Improving a minibinder against a Brassica pectinesterase inhibitor domain

The target was a pectinesterase inhibitor domain-containing protein from Brassica.

Target sequence: MIPDFEKVCIASLKENPKSQKARNLGDLTMVGANNAISNLTNVKRMVEKIIKERKYKNSLTKKLLEECLKLYSNSSKSLTSGLNYVKMGNFEKATYDFMDAVDGPAFCGLKFNGDNQQISPVKEENIFLITMFEIPKSFAMGASHDQ

Starting binder: SVILPLKVIELLPYVEVYGENTEEIDEEIEEEVEEVIEEYLEEYSGEDAELEVRLARQILRGFLPWRRRRRAQ

A model of the two together, with the target as the first chain:
């Protein structure tokens, strides 16, 4: 079962000293984006290990995991680009980049559940990534409104 | 400064898979956010709580126009 959003997201961000000191949505967007990048890195390593150690059930699952790694790499670029826009104070462009980042794990999930109908070895971790990316996206949307 | 903003984000729709009436959803979200803020203020007070309420409302004010923008596309 996927952990409750409130418990997982609040715990990870609440324990971050930068979240505790944040006074505006720009600060929270920075923390959320860095947290998202860290979690994406962890899930990418997990997928790479599964492929390297051949811990997948069949060749189709391996192929889908490799496609997910490409999607995750695109998400990493989008998160990094969004973070840079946040640093520049351009929250509208940061929002578009965070929206693009969500597409990576979203499409990864669809590849397994769509026509291929395969169960992902990282299904729960992939859904968690979507949640982690939605956080900086939502903060950036709020920050963009008052610009 | 993160408890209330995250509770508000939890209420926001993450997936638009169906063609639902988004205006009715927007009104429901606004009402639920108001309830979450009211409940939060029963436990918390002072300058830190006021900051979190301002941030939570800012999130809502940003979220709704972005939803309308995406629908227009």
């Amino acid at each position: 079962m996927i952990p409750d959003f409130e418990k997982v997201c609040i715990a990870s961000l609440k324990e971050n000293p930068k979240s505790q000191k944040a006074r505006n949505l720009g600060d929270l967007t920075m923390v959320g984006a860095n947290n998202a990048i860290s979690n994406l890195t962890n899930v990418k390593r997990m997928v790479e290990k599964i492929i390297k150690e051949r811990k997948y059930k069949n060749s189709l699952t391996k192929k889908l995991l490799e496609e997910c790694l490409k999607l995750y790499s695109n998400s990493s670029k989008s998160l990094t680009s969004g973070l840079n826009y946040v640093k520049m104070g351009n929250f509208e462009k940061a929002t578009y980049d965070f929206m693009d980042a969500v597409d990576g794990p979203a499409f990864c999930g669809l590849k397994f559940n769509g026509d291929n109908q395969q169960i992902s070895p990282v299904k729960e971790e992939n859904i968690f990534l979507i949640t982690m990316f939605e956080i900086p996206k939502s903060f950036a949307m709020g920050a963009s409104h008052d610009q | 400064s993160v408890i209330l903003p995250l509770k508000v984000i939890e209420l926001l729709p993450y997936v638009e898979v169906y063609g639902e009436n988004t205006e009715e959803i927007d009104e429901e979200i606004e009402e639920e956010v108001e309830e979450v803020i009211e409940e939060y203020l029963e436990e918390y007070s002072g300058e830190d709580a006021e900051l979190e309420v301002r941030l939570a409302r800012q999130i809502l004010r940003g979220f709704l126009p972005w939803r309308r923008r995406r629908r227009a596309q």

Every structure and outcome here was predicted by computer, with nothing measured in a laboratory.

The first mutant was p.Lys7Arg + p.Phe63Leu. In the binder's first helix, Lys7 formed a salt bridge with target Glu6, while in its third, Phe63 grazed target Met141. The mutant ranked far lower than the starting binder, which remained the template, the best design so far. No reliable binding arrangement emerged. Arginine kept the charge and leucine stayed hydrophobic, so shape may have mattered, though neither replacement was tested alone.

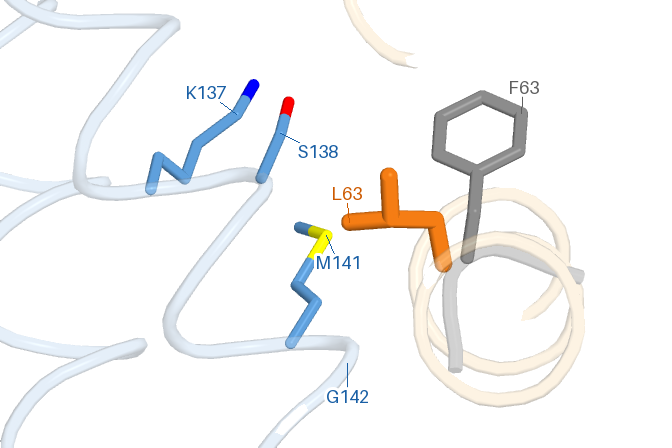
The replacement p.Phe63Leu is laid onto the template's pose near target Lys137, Ser138, Met141 and Gly142, with the old side chain gray, the new one orange and target residues blue. Each close-up shows one of several predicted models, with close polar atoms joined by dashes; the text counts only contacts that most of the models share.

Next came p.Trp66Phe. Trp66, in the binder's third helix, lay against target Glu92, Thr95, Tyr96, Met99 and Met141 and hydrogen-bonded to Ser144. This mutant ranked far lower, and its position on the target was uncertain. Phenylalanine is smaller and lacks tryptophan's hydrogen-bond donor, which this template may have been unable to spare.

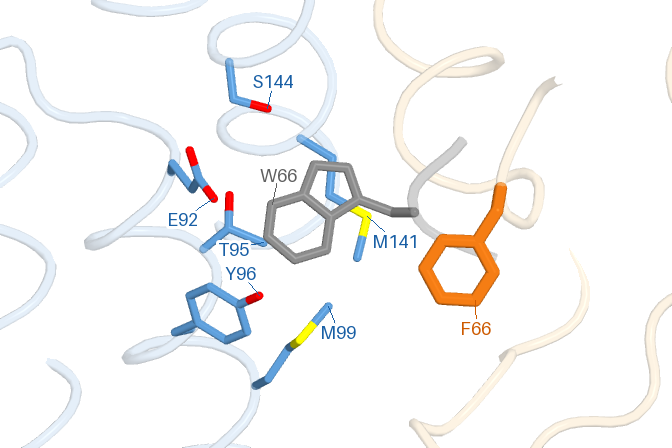
Here p.Trp66Phe is laid onto the template's pose beside target Glu92, Thr95, Tyr96, Met99, Met141 and Ser144.

The pair p.Arg70Lys + p.Gln73Leu altered the end of the binder's third helix and its tail, where neither residue had a steady contact. The ranking was about the same, and the template was kept. Lys70 reached target Met99 and binder Ile3 settled against target Lys14, while Leu73 stayed free. These peripheral contacts apparently added little.

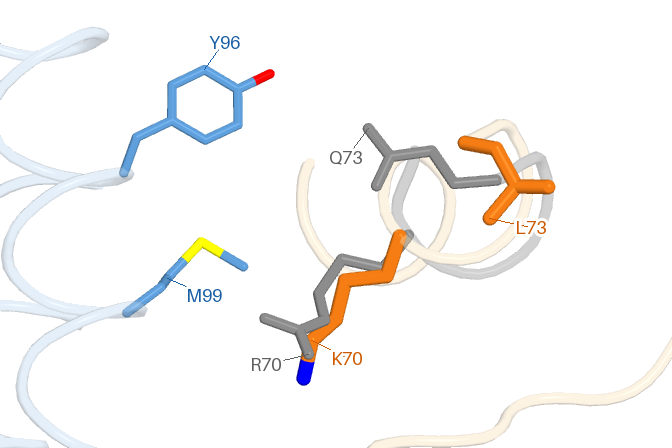
The replacements p.Arg70Lys + p.Gln73Leu are shown with target Tyr96 and Met99.

In p.Arg61Gln + p.Trp66Met, the tryptophan was replaced along with third-helix Arg61, which rested on target His145 and formed a salt bridge with Asp146. The result ranked far lower. Gln61 kept only the His145 contact, and Met66 found no steady partner. The binder shifted, making some new contacts but losing others, including its Lys7 bridge to target Glu6. Giving up a charge and a large ring together may have loosened the third helix's hold.

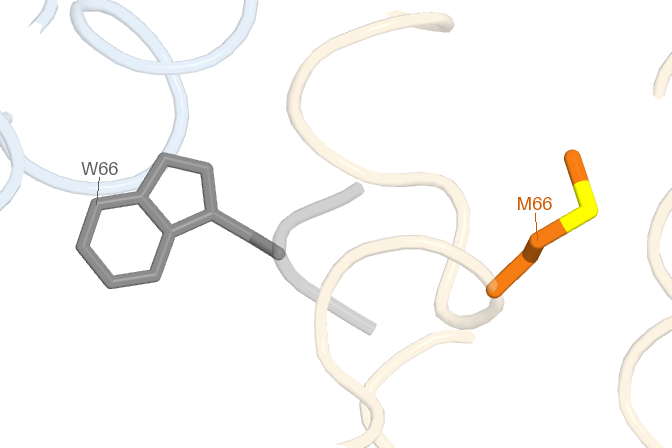
For p.Trp66Met, the old binder is laid onto the new pose, with no target residue close enough to draw.

Another mutant, p.Leu12Thr + p.Trp66Val, changed first-helix Leu12, which had no steady target contact, and again removed the broadly packed tryptophan. It fell far lower in the ranking and could not be placed with confidence. Valine was probably too short for the tryptophan's site, although both new residues are beta-branched and could also have weakened their helices.

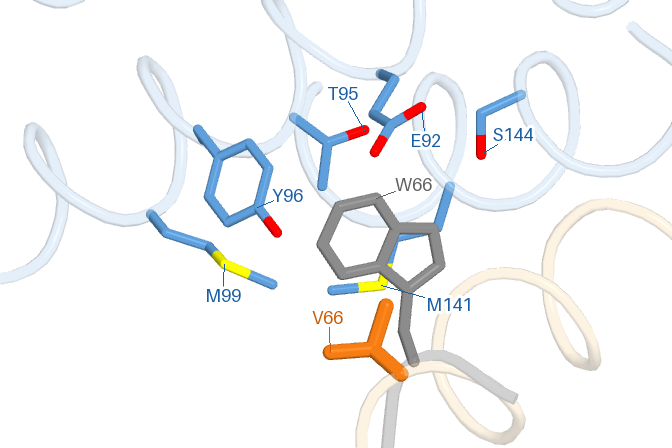
The replacement p.Trp66Val is laid onto the template's pose near target Thr95, Tyr96, Met99 and Met141.

With p.Leu51Gln + p.Arg61Leu, two third-helix residues changed: Leu51, which leaned on target Arg23, and Arg61, the partner of target His145 and Asp146. Ranking far lower, the mutant gave no dependable complex. Glutamine made a greasy contact polar and leucine could not form a salt bridge, so either might have been responsible.

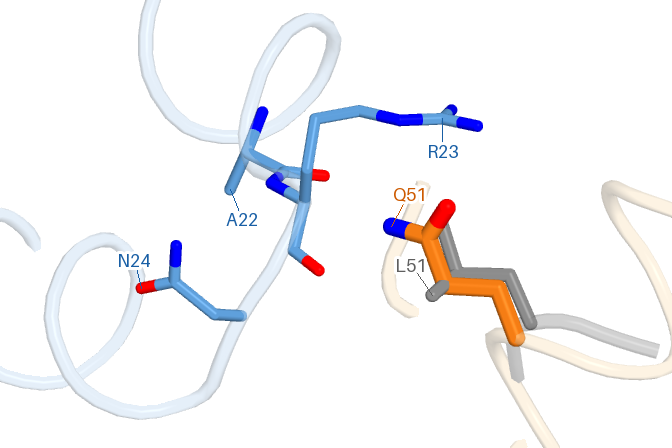
Here p.Leu51Gln is laid onto the template's pose beside target Ala22, Arg23 and Asn24.

The combination p.Tyr14Val + p.Gln58Ala followed. Binder Tyr14, in the first helix, had no steady contact. Gln58, in the third, touched target Leu25, Gly142 and Asp146, hydrogen-bonding to Asp146 and the Gly142 backbone. This too ranked far lower, with no convincing placement. Alanine could make neither side-chain bond, a plausible cause that could not be separated from the loss of the tyrosine.

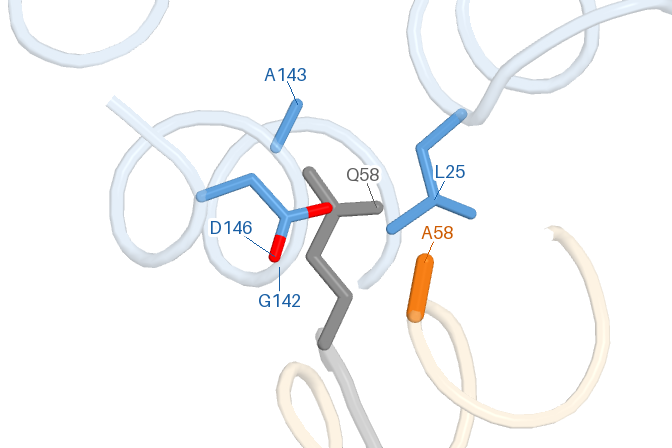
The replacement p.Gln58Ala is shown with target Leu25, Gly142, Ala143 and Asp146.

The single replacement p.Ile3Glu fell at the start of the binder's first helix, where Ile3 only brushed target Lys14. It ranked far lower, and the binding arrangement was unresolved. Although glutamate might have paired with the lysine, no benefit appeared, and so faint an original contact did not explain the drop.

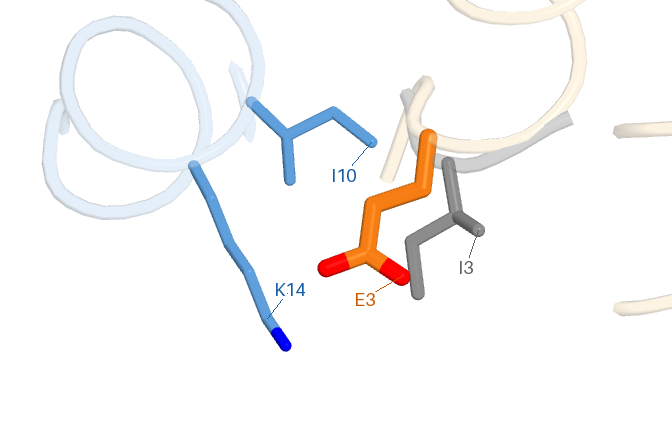
Here p.Ile3Glu is laid onto the template's pose near target Ile10 and Lys14.

Binder Leu51, resting on Arg23 in a target loop, was then changed alone by p.Leu51Phe. A far lower ranking followed, without a trustworthy pose. Hydrophobicity was evidently not enough, and leucine's size and branching may have suited this spot better than a flat ring.

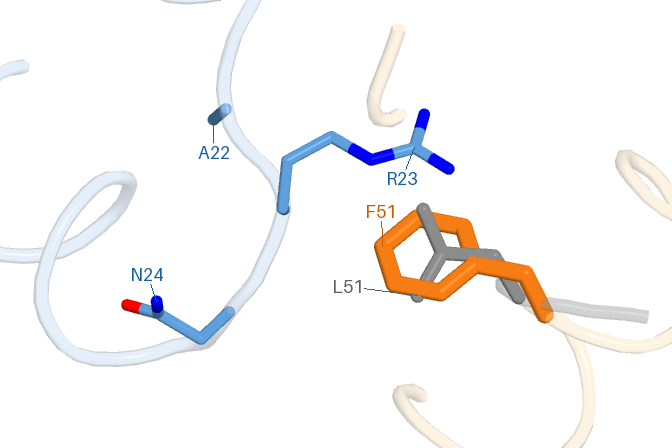
The replacement p.Leu51Phe is laid onto the template's pose beside target Ala22, Arg23 and Asn24.

At the binder's N-terminus, p.Ser1Gln replaced a serine that hydrogen-bonded to the backbone of target Ala22. The mutant ranked far lower. Gln1 instead made a backbone-to-backbone bond with target Gln20, and binder Val2 came away from target Lys14. The short serine may have held the terminus in a way that the longer glutamine could not.

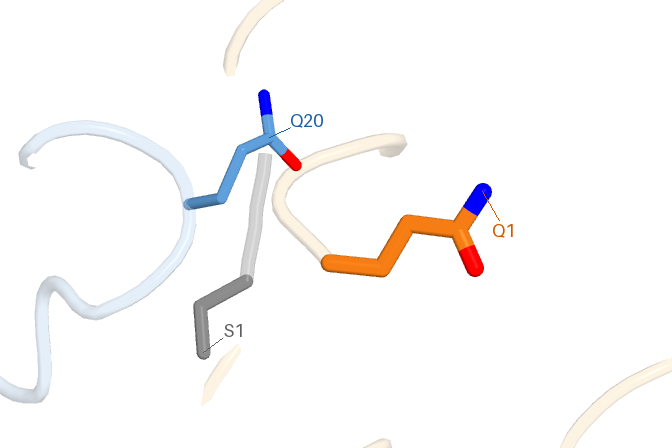
For p.Ser1Gln, the old binder is laid onto the new pose near target Gln20.

In p.Pro5Asn, the binder gave up a first-helix proline that sat against target Leu28. It ranked far lower and had no well-defined place on the target. Polar asparagine was probably a poor neighbor for leucine, and proline's rigidity may also have shaped the start of the helix.

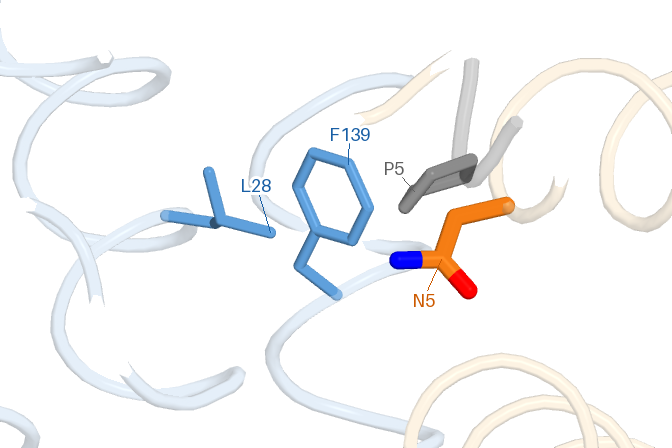
The replacement p.Pro5Asn is shown with target Leu28 and Phe139.

The mutant p.Leu51Gln + p.Arg70His revisited the contact with target Arg23 and changed binder Arg70, which had no steady partner. The ranking was far lower, and no reliable complex formed in the model. Since Arg70 had earlier tolerated lysine and every Leu51 mutant had dropped, suspicion fell on the lost leucine, though histidine was not cleared.

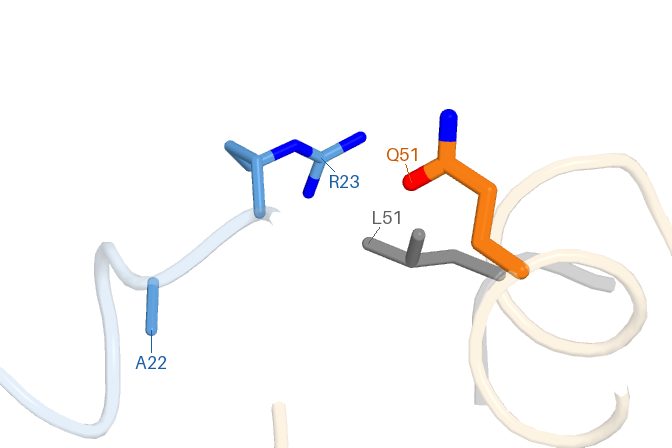
Here p.Leu51Gln is laid onto the template's pose near target Ala22 and Arg23.

Two third-helix neighbors changed in p.Pro65Ala + p.Trp66Met. Pro65 skimmed target His145, while Trp66 covered the patch around target Tyr96 and Met141. This mutant ranked about level with the template and was not carried forward. Ala65 still skimmed His145, Met66 touched only Met141, and binder Arg69 gained a hydrogen bond to target Tyr96. Tryptophan was therefore not indispensable. Removing a proline may have steadied the helix enough to offset the reduced packing.

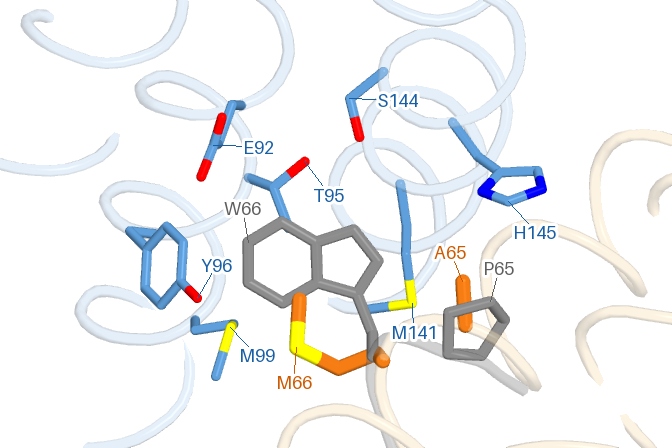
The replacements p.Pro65Ala + p.Trp66Met are shown with target Tyr96, Met99, Met141, Ser144 and His145.

Then came p.Glu10Ala + p.Trp66Phe, again altering the large aromatic contact. Glu10, in the binder's first helix, touched target Phe5 but lay close to the like-charged Asp4 and Glu6. The mutant ranked higher and became the template. Ala10 nestled against target Phe5 and Glu6, and Phe66 against Met99 and Met141. Binder Leu6, Lys7 and Pro13 gained packing on target Cys9, Glu6 and Glu134, respectively, although Val2 left target Lys14 and Arg69 lost its bridge to target Glu92. Because p.Trp66Phe alone had ranked far lower, p.Glu10Ala made the difference, probably by relieving repulsion and letting the first helix settle.

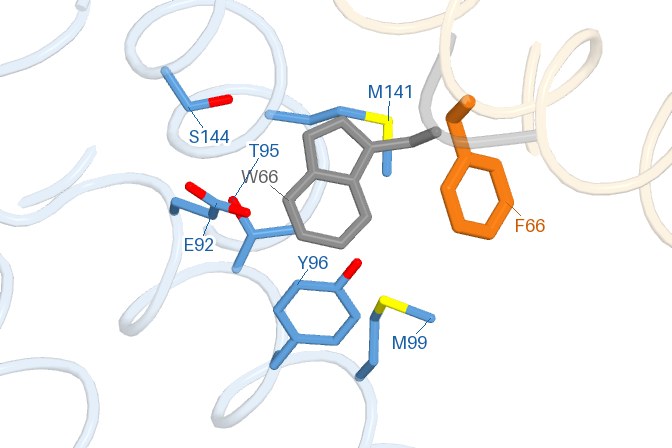
The replacement p.Trp66Phe is shown with target Glu92, Thr95, Tyr96, Met99, Met141 and Ser144.

On this template, p.Pro13Phe replaced a first-helix proline that touched target Phe5 and Glu134. It ranked far higher and took over as the template. Phe13 kept both contacts and added target Ile130 and Thr131, while binder Phe66 gained target Thr95 and Tyr96. The ring likely filled a partly hydrophobic site that proline could not span, and restoring a backbone hydrogen-bond donor may have regularized the helix.

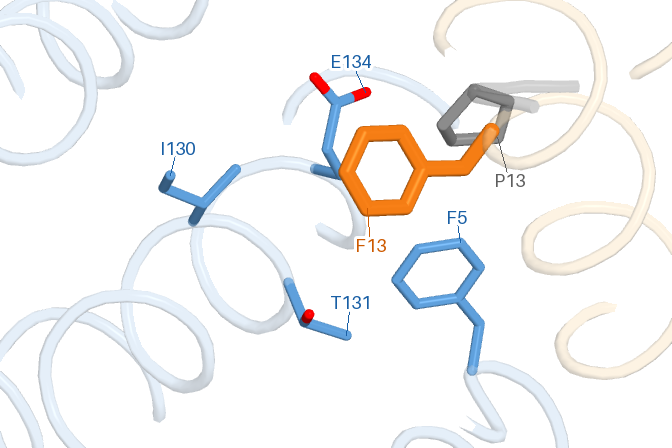
The replacement p.Pro13Phe is shown with target Phe5, Ile130, Thr131 and Glu134.

The pair p.Leu6Val + p.Tyr18Leu also lay in the binder's first helix. Leu6 reached target Cys9, Ile10, Leu13, Ile135 and Phe139, and Tyr18 rested on target Ile2. This mutant ranked lower and was set aside. Val6 touched target Glu6, Cys9 and Ile10 but missed the other three hydrophobic partners, Leu18 made no steady contact, and binder Val2 and Lys7 lost packing. Both smaller side chains probably lacked reach, though their shares of the loss were unknown.

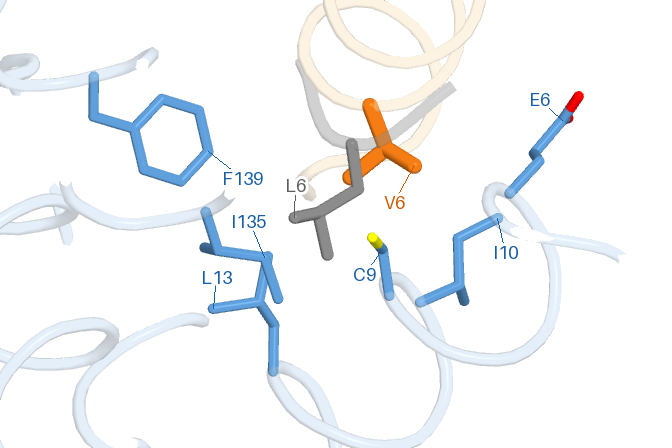
The replacement p.Leu6Val is shown with target Glu6, Cys9, Ile10, Leu13, Ile135 and Phe139.

The best design carried p.Glu10Ala + p.Pro13Phe + p.Trp66Phe. It ranked far higher than the starting binder, and its interface was predicted with confidence.

Final binder: SVILPLKVIALLFYVEVYGENTEEIDEEIEEEVEEVIEEYLEEYSGEDAELEVRLARQILRGFLPFRRRRRAQ

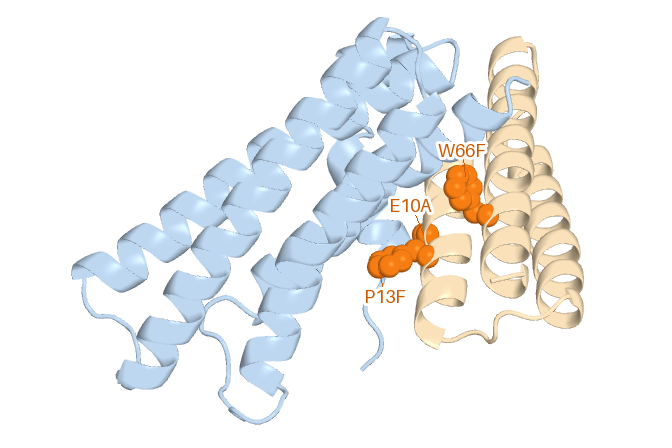
The final complex shows the target in pale blue and the binder in pale orange, with side chains that differ from the start as orange spheres.

Overall, the predictions favored a largely hydrophobic interface carried by two binder helices. On the first, they favored leucine at position 6 reaching toward target Leu13, Ile135 and Phe139, with Ile9 packing alongside and Lys7 pairing with target Glu6. Position 10 suited a small, neutral side chain beside the target's acidic residues, and position 13 an aromatic ring against target Phe5 and Ile130. Binder Tyr14 and Tyr18 covered target Ile2.

On the third helix, the favored design kept Leu51 on target Arg23, Leu55 and Ile59 on target Leu25, Gln58 bonded to the target Gly142 backbone, and Arg61 on target His145. Position 66 held a sizable hydrophobic side chain near target Met141, with the acceptable choice depending on the rest of the binder. The predictions argued against an acid at position 10 and against the replacements tried at binder Ser1, Ile3, Pro5 and Leu51. Shortening Leu6 or Gln58 and removing the charge of Arg61 also looked unfavorable, though those changes were tested only in pairs.